Substitutions in a minibinder against a YdhG-like protein

The target is a YdhG-like domain-containing protein from an unclassified Ignavibacteriota bacterium.

Target sequence: MAVKYQFLEEYLETLPINQREIVEELDRYVLNSSDKISFKFSYGLPFYEYIKNVCYINCKKNGVVNLGFWNGKFLKDIPGLEFEGRVMIKAFTYRILEDINEEVLVYSLHEALRLQDEMY

Starting binder sequence: QISEENNEKGEEIMGELMNADDITEDELEKIVKQMLEIKNSVEKQIIEDFIDFVFSYPGYPEFAEQIKKKLQQ

In silico complex, binder last:
């Protein structure tokens, strides 16, 4: 089942313009990482699943957009990917579109997929 | 038995946890108790996601282990 633009588009309409632009770009990078990634809307948030949860998007009231990596603990030494008080999940924090570091994000996504291939 | 009402409640509990900016140990404990009350009538995936997410909070290794056991029973 392909739940793509229609479902995400509805979520995007609930967001301020700046967060909407960031979410659109993150969705594109995540889905471009593998044709085996499926989108699902879970717990009121966009989730992306490979073998298991890979990452999710959380749009905070203060204007921050987090891209959280479910098994982030195992993604080591990645600039900008931080626990921020968490133990397992690490997240990138974006306030504006320019905060997206394409090279780091793409690397992180590929590493997350590689780790699932090894673990499962 | 899985219940539609409790599935919705489980999703709300999980969403509330994930959308919290800051959460205290006391607030987390209350949220966990809410999930424990309905765990036997909520889809397994919601419980597994909840366990995975709760373990992302530092400072309660013994508490987390007890919760994991209770949620998996």
């Amino acid at each position: 089942m392909a739940v793509k633009y229609q479902f995400l588009e509805e979520y995007l309409e609930t967001l301020p313009i700046n967060q909407r632009e960031i979410v659109e770009e993150l969705d594109r990078y995540v889905l471009n990482s593998s044709d085996k990634i499926s989108f699902k809307f879970s717990y009121g948030l966009p989730f992306y699943e490979y073998i298991k949860n890979v990452c999710y998007i959380n749009c905070k009231k203060n204007g921050v957009v987090n891209l959280g990596f479910w098994n982030g603990k195992f993604l080591k030494d990645i600039p900008g990917l931080e626990f921020e008080g968490r133990v397992m999940i690490k997240a990138f924090t974006y306030r504006i579109l320019e905060d997206i570091n394409e090279e780091v994000l793409v690397y992180s996504l590929h590493e997350a997929l590689r780790l699932q291939d090894e673990m499962y | 038995q899985i219940s539609e009402e409790n599935n919705e409640k489980g999703e709300e509990i999980m969403g509330e946890l994930m959308n919290a900016d800051d959460i205290t140990e006391d607030e987390l404990e209350k949220i966990v108790k809410q999930m424990l009350e309905i765990k036997n009538s909520v889809e397994k995936q919601i419980i597994e996601d909840f366990i995975d997410f709760v373990f992302s909070y530092p400072g309660y290794p013994e508490f987390a282990e007890q919760i994991k056991k209770k949620l998996q029973q």

All structures and binding outcomes here come from computational prediction rather than measurement.

Variant 1. N19Q lengthens an amide side chain in the binder's first helix, where Asn19 only grazes the target's Tyr43, Leu45 and Asn58. With this substitution the binder is predicted to bind more readily, and the variant becomes the current lead. Gln19 rests against Leu45, and the binder's Glu11 gains a hydrogen bond to the backbone of Tyr43. The extra methylene probably supplies the reach that asparagine lacks.

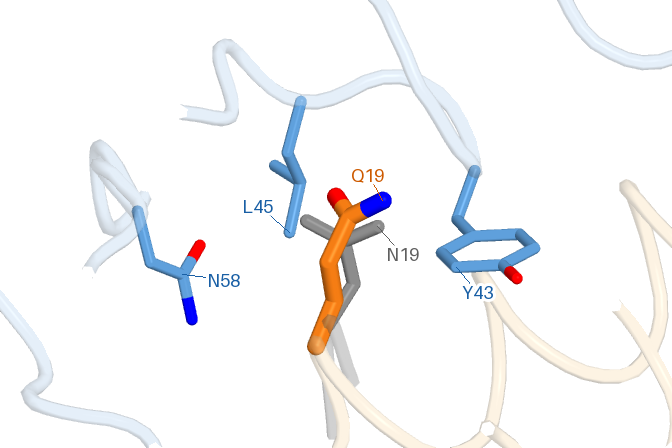
N19Q beside the target's Tyr43, Leu45 and Asn58, with the old side chain gray, the new one orange and target residues blue. Each close-up shows one of several predicted models, with close polar atoms joined by dashes; only those that persist from model to model count as bonds in the text.

Variant 2. E12R, A20W, Q45M and S56V come together. Glu12 hydrogen-bonds to the backbone of the target's Met1 and Ala2, Ala20 and Gln45 make only glancing contacts, and Ser56 shares a backbone hydrogen bond with the target's Val87. The set is expected to lower affinity and is dropped. The binder repositions, Arg12 finds no lasting partner, and Val56 meets the target's Lys73 and Met88. The binder's Met18 and Gln19 both leave the target's Leu45, which may explain the loss, though no single substitution can be blamed.

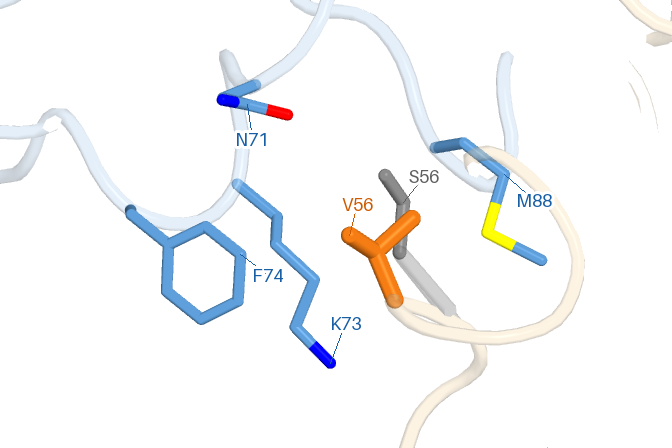
S56V near the target's Asn71, Lys73, Phe74 and Met88, with the old binder laid onto the new pose.

Variant 3. D49Q changes a residue in the binder's third helix that hydrogen-bonds to the target's Tyr43 and Asn53 and lies against Tyr43 and Trp70. The prediction is worse binding, so Asp49 stays. The variant has no reliable placement, leaving its contacts unknown. A short carboxylate plausibly fits these hydrogen-bond donors better than a longer, neutral amide.

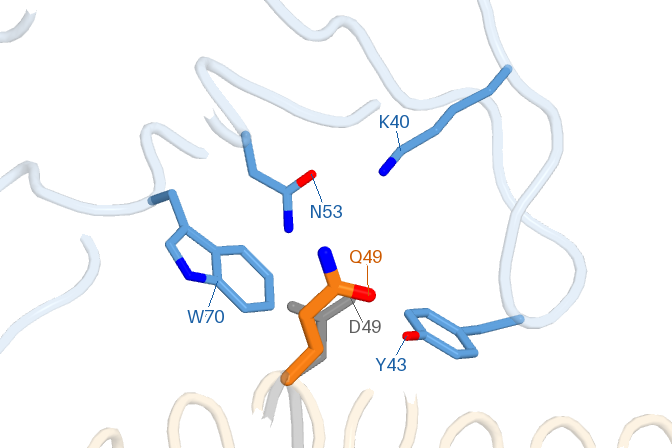
D49Q near the target's Lys40, Tyr43, Asn53 and Trp70, with the variant laid onto the earlier design's pose.

Variant 4. E8Q and M18L both fall in the first helix. Glu8 just brushes the target's Met1, whereas Met18 sits among the target's Tyr43, Leu45, Phe47 and Tyr56, with a backbone hydrogen bond to Asn58. The pair pushes predicted binding upward and joins the current lead. In a somewhat altered arrangement, Leu18 keeps all four hydrophobic neighbors, adds Trp70 and moves its backbone hydrogen bond to Tyr56. Gln8 makes no persistent contact, so leucine's fit in this aromatic pocket is the likelier cause, although neither substitution is tested alone.

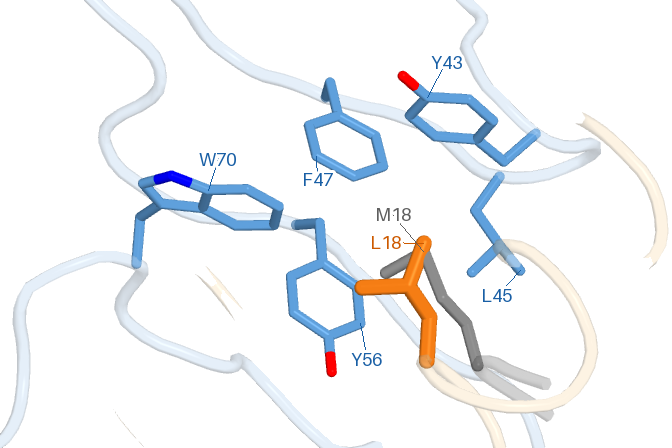
M18L among the target's Tyr43, Leu45, Phe47, Tyr56 and Trp70.

Variant 5. I46L and F55D alter Ile46, which leans on the target's Tyr43, and Phe55, whose backbone hydrogen-bonds to the target's Lys73. They leave the modelled binder about as potent as before, and neither is kept. Asp55 adds a salt bridge to Lys73, while Leu46 loosens its hold on Tyr43. A gain and a loss may cancel, or both may be minor.

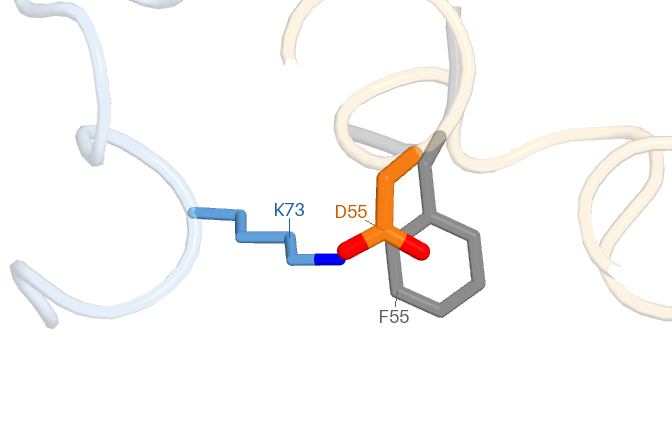
F55D beside the target's Lys73.

Variant 6. D52K reverses the charge of a third-helix residue lying against the target's Trp70. So changed, the binder is predicted to bind less readily, and the current lead stands. Lys52 itself gains contacts, touching the target's Met88 and hydrogen-bonding to Asn71 and the Trp70 backbone. However, the binder moves: its Phe53 leaves Trp70, and its Leu18 and Asp49 each lose a hydrogen bond. These losses seem to outweigh the local gain in this setting.

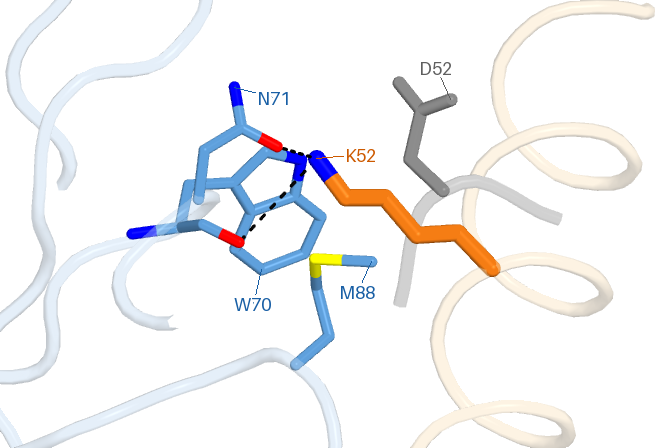
D52K with the target's Trp70, Asn71 and Met88.

Variant 7. M14E and Y57F replace Met14, which contacts the target's Tyr43, and Tyr57, which contacts the target's Val87 and Met88. Together they are expected to lower affinity sharply and are discarded. No dependable complex emerges. Placing a charge where methionine meets an aromatic ring seems costlier than removing a hydroxyl, but the two effects are not separated.

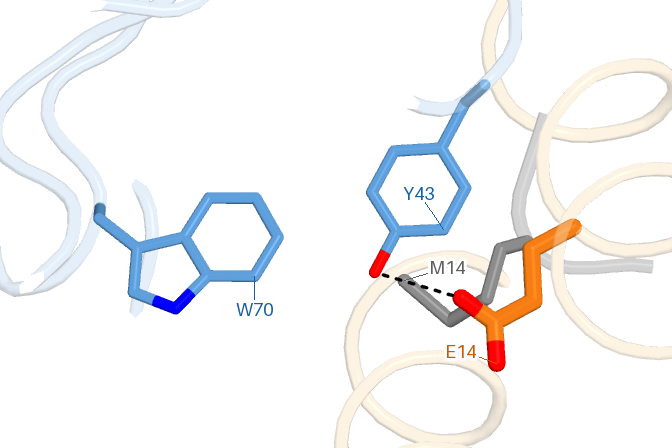
M14E near the target's Tyr43 and Trp70.

Variant 8. E11I comes with A20W, Y57W and P58W. On the target, Glu11 touches Tyr43, Ala20 skims Arg86, Tyr57 meets Val87 and Met88, and Pro58 meets Phe83. This combination makes predicted binding far worse and is set aside. The binder's position becomes uncertain. Three new tryptophans could crowd the target's loop around Phe83 to Met88, though there are no trustworthy contacts to check this against.

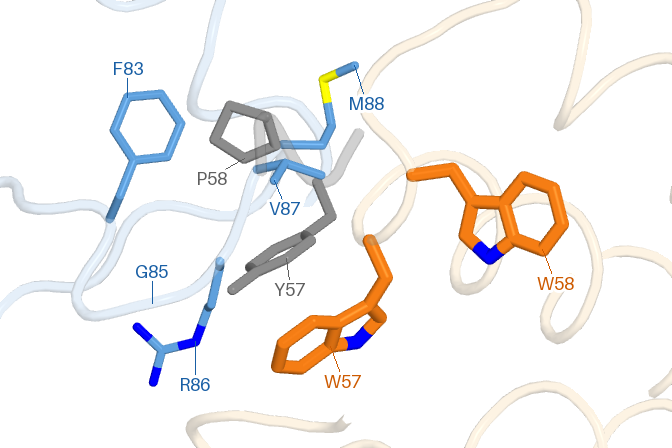
Y57W and P58W beside the target's Phe83, Gly85, Arg86, Val87 and Met88.

Variant 9. L17Y enlarges a first-helix residue that makes only faint contact with the target's Met88. It pushes predicted binding steeply downward, so Leu17 remains. Tyr17 has no stable partner on the target, and the binder's Gln19 loses touch with the target's Asn58. So small a change in contacts hardly explains the result; leucine may instead support the binder's own fold.

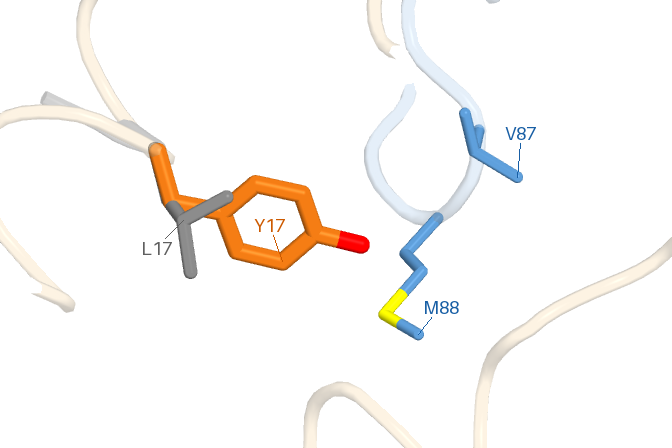
L17Y near the target's Val87 and Met88.

Variant 10. D21Y removes a carboxylate in a binder loop that forms a salt bridge with the target's Lys60. It renders the binder much less potent in the prediction and is not kept. Tyr21 lies along the target's Lys60 and Arg86 and hydrogen-bonds to the arginine. These contacts apparently cannot replace a negative charge beside two basic residues.

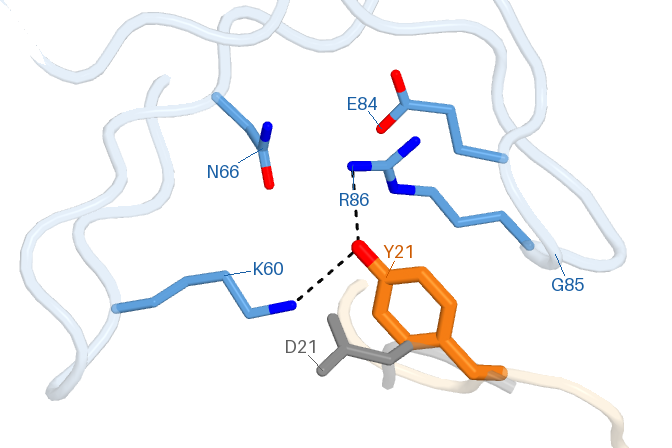
D21Y with the target's Lys60, Asn66, Glu84, Gly85 and Arg86.

Variant 11. E11R, L17N, D49K and F53Y change four helical positions. On the target, Glu11 touches Tyr43, Leu17 grazes Met88, Asp49 hydrogen-bonds to Tyr43 and Asn53, and Phe53 nestles against Trp70, Met88 and Ile89. The binder is now predicted to bind far less readily, and all four are dropped. It cannot be placed with confidence. Losing Asp49 is a reasonable suspect given variant 3, but adding polarity at positions 17 and 53 could also contribute.

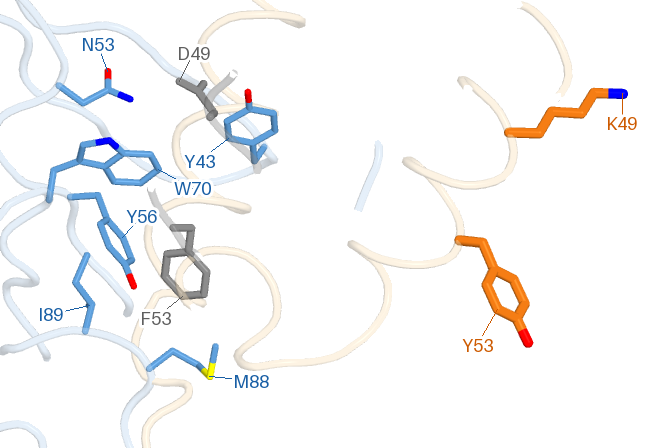
F53Y and D49K near the target's Tyr43, Asn53, Tyr56, Trp70, Met88 and Ile89, with the variant laid onto the earlier design's pose.

Variant 12. M14W puts a large ring system where the binder's Met14 meets the target's Tyr43. It is expected to reduce affinity greatly, and methionine is retained. Trp14 reaches both Tyr43 and the target's Trp70, while the binder's Asp52 trades its packing against Trp70 for a hydrogen bond. The contacts offer no clear explanation, but a rigid indole may fit less comfortably than a flexible methionine.

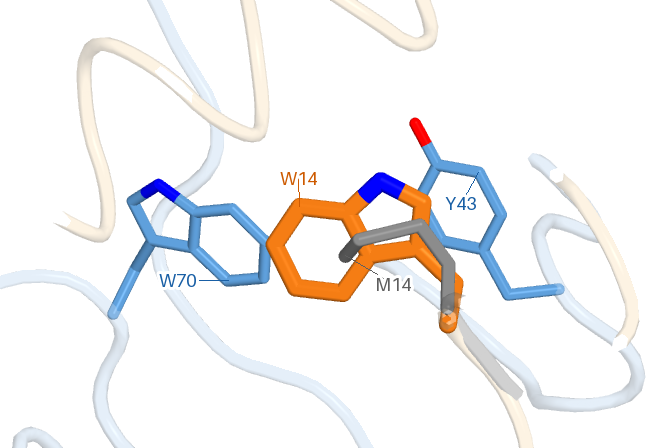
M14W with the target's Tyr43 and Trp70.

Variant 13. L17Y and I46L are combined, replacing Leu17 at the edge of the target's Met88 and Ile46 against its Tyr43. The pair makes the binder bind far worse in the prediction and is discarded. Leu46 still meets Tyr43 and Tyr17 again lacks a partner, while the binder's Leu18 and Phe55 lose backbone hydrogen bonds. L17Y alone causes a similarly large drop, so it probably accounts for this one.

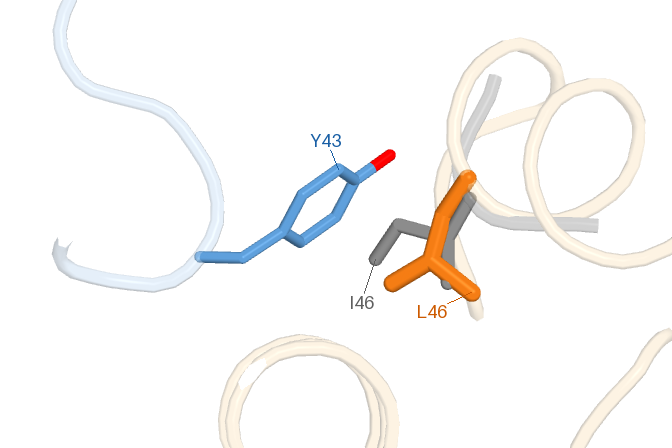
I46L beside the target's Tyr43.

Variant 14. D22E lengthens an acidic residue in a binder loop that only skims the target's Gly85. Predicted binding hardly moves, and the current lead is unchanged. Glu22 reaches the target's Arg86 without forming a salt bridge, and this peripheral contact seems to add little.

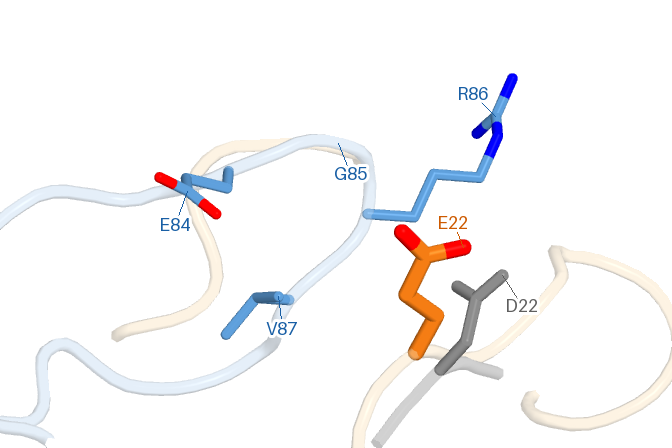
D22E near the target's Glu84, Gly85, Arg86 and Val87.

Variant 15. E11S, L18F, A20G and I23V are made together. Leu18 occupies the target's aromatic pocket, while Glu11, Ala20 and Ile23 respectively touch the target's Tyr43, brush Arg86 and contact Met88. The set leaves the binder much less potent by prediction and is not carried forward. No convincing arrangement is found. Phenylalanine may overfill the pocket, and glycine may loosen the binder's loop, but neither idea is tested separately.

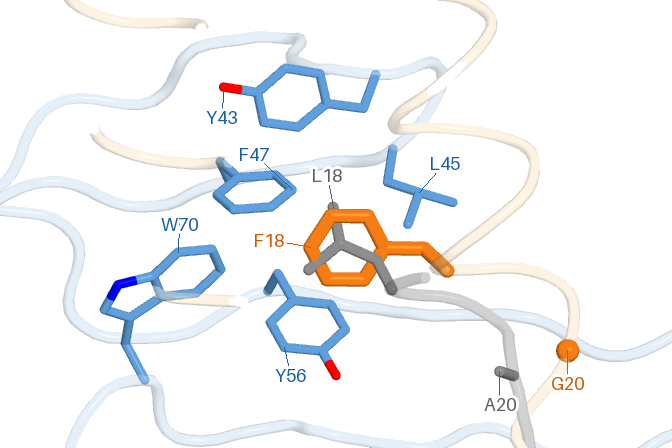
L18F and A20G, shown with the target's Tyr43, Leu45, Phe47, Tyr56 and Trp70.

Variant 16. D22N and I46R change Asp22, in slight contact with the target's Gly85, and Ile46, which rests on its Tyr43. With both in place the binder is predicted to bind less readily, so neither is kept. Asn22 remains marginal, and Arg46 largely withdraws from Tyr43. Lost hydrophobic contact may matter, as may the more positive charge facing a surface with several basic residues.

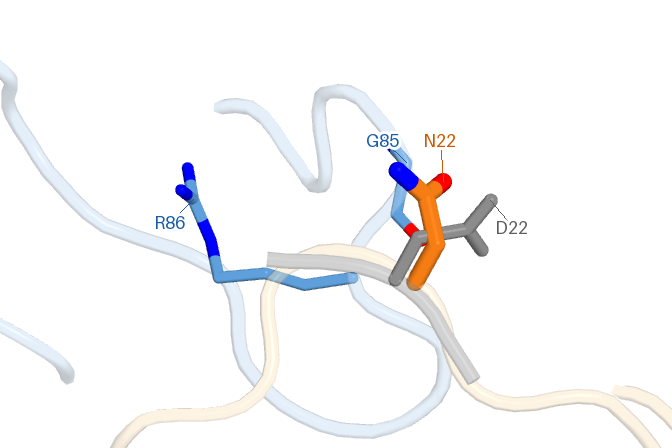
D22N near the target's Gly85 and Arg86.

Variant 17. E11A, G15A, L18I and Q19L run along the first helix. Glu11 touches the target's Tyr43 and Gly15 grazes it, Leu18 fills the pocket, and Gln19 meets the target's Leu45 and Asn58. They are expected to lower affinity substantially and are dropped. Ala15 gains contact with Tyr43, but Ala11 mostly loses it, Ile18 misses Leu45 and Trp70, and Leu19 leaves Asn58. Isoleucine branches closer to the backbone than leucine and may fill the pocket less well, though the other substitutions could share the blame.

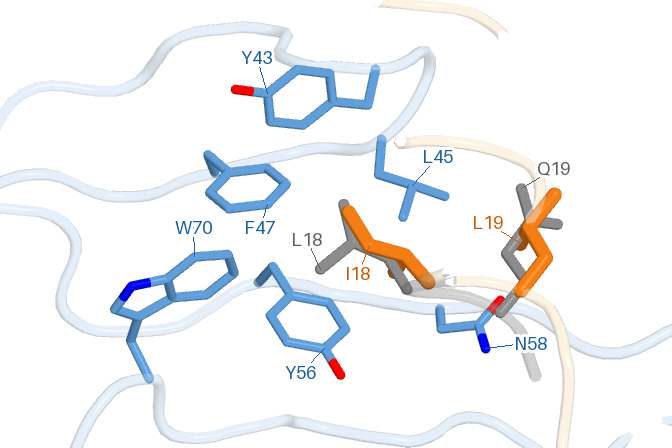
L18I and Q19L with the target's Tyr43, Leu45, Phe47, Tyr56, Asn58 and Trp70.

Variant 18. D52K, F53I, S56P and Y57D rework the third helix and the following loop. On the target, Asp52 touches Trp70, Phe53 meets Trp70, Met88 and Ile89, Ser56 touches Lys73, and Tyr57 meets Val87 and Met88. The combination makes predicted binding far better and becomes the current lead. Positions 56 and 57 exchange partners: Pro56 covers Val87 and Met88, and Asp57 forms a salt bridge with Lys73. Ile53 keeps the phenylalanine's neighbors, while Lys52 lies against Trp70 and Met88 and hydrogen-bonds to Asn71. Since D52K alone lowers predicted binding, its new neighbors may accommodate it or simply outweigh its cost.

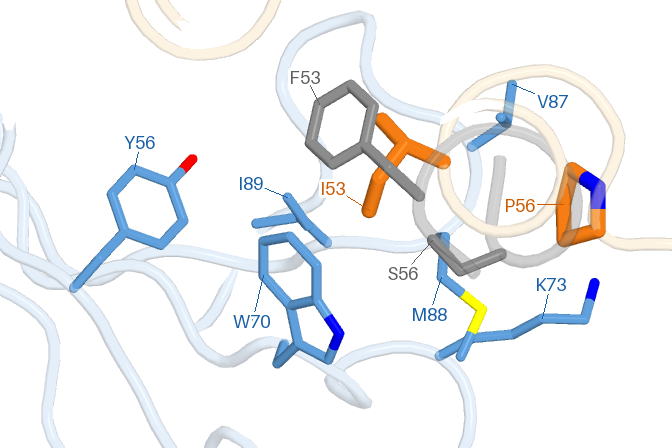
F53I and S56P with the target's Tyr56, Trp70, Lys73, Val87, Met88 and Ile89.

Variant 18 is the best design overall, carrying E8Q, M18L, N19Q, D52K, F53I, S56P and Y57D. Its modelled interface is confident, and it is predicted to bind far better than the starting binder.

Final binder sequence: QISEENNQKGEEIMGELLQADDITEDELEKIVKQMLEIKNSVEKQIIEDFIKIVFPDPGYPEFAEQIKKKLQQ

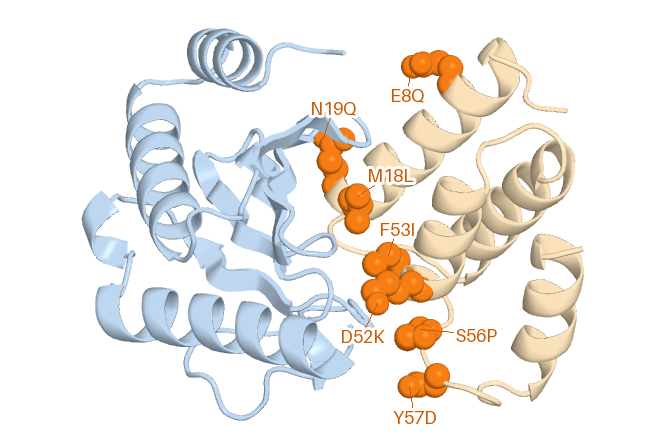
The final complex, with the target pale blue, the binder pale orange and side chains that differ from the start as orange spheres.

For this target, the predictions favor moderately sized hydrophobic side chains at the center of the interface. The binder's Leu18 fills the pocket formed by the target's Tyr43, Leu45, Phe47, Tyr56 and Trp70, with Glu11 and Met14 flanking Tyr43 and Gln19 reaching Leu45 and Asn58. The binder's Ile53 and Pro56 cover a second patch, made of the target's Trp70, Val87, Met88 and Ile89.

Around these patches, the predictions favor well-placed carboxylates: the binder's Asp21 for the target's Lys60, Asp49 for the Tyr43 hydroxyl, and Asp57 for Lys73. The evidence for Asp21 and Asp49 comes from single substitutions, whereas Lys52, Ile53, Pro56 and Asp57 are supported only as a group.

The predictions argue against bulky aromatics at binder positions 14, 17 and 21, against replacing Asp49, and against introducing Lys52 alone. Extra contacts are not enough in themselves, since several side chains touch more of the target while predicted binding falls.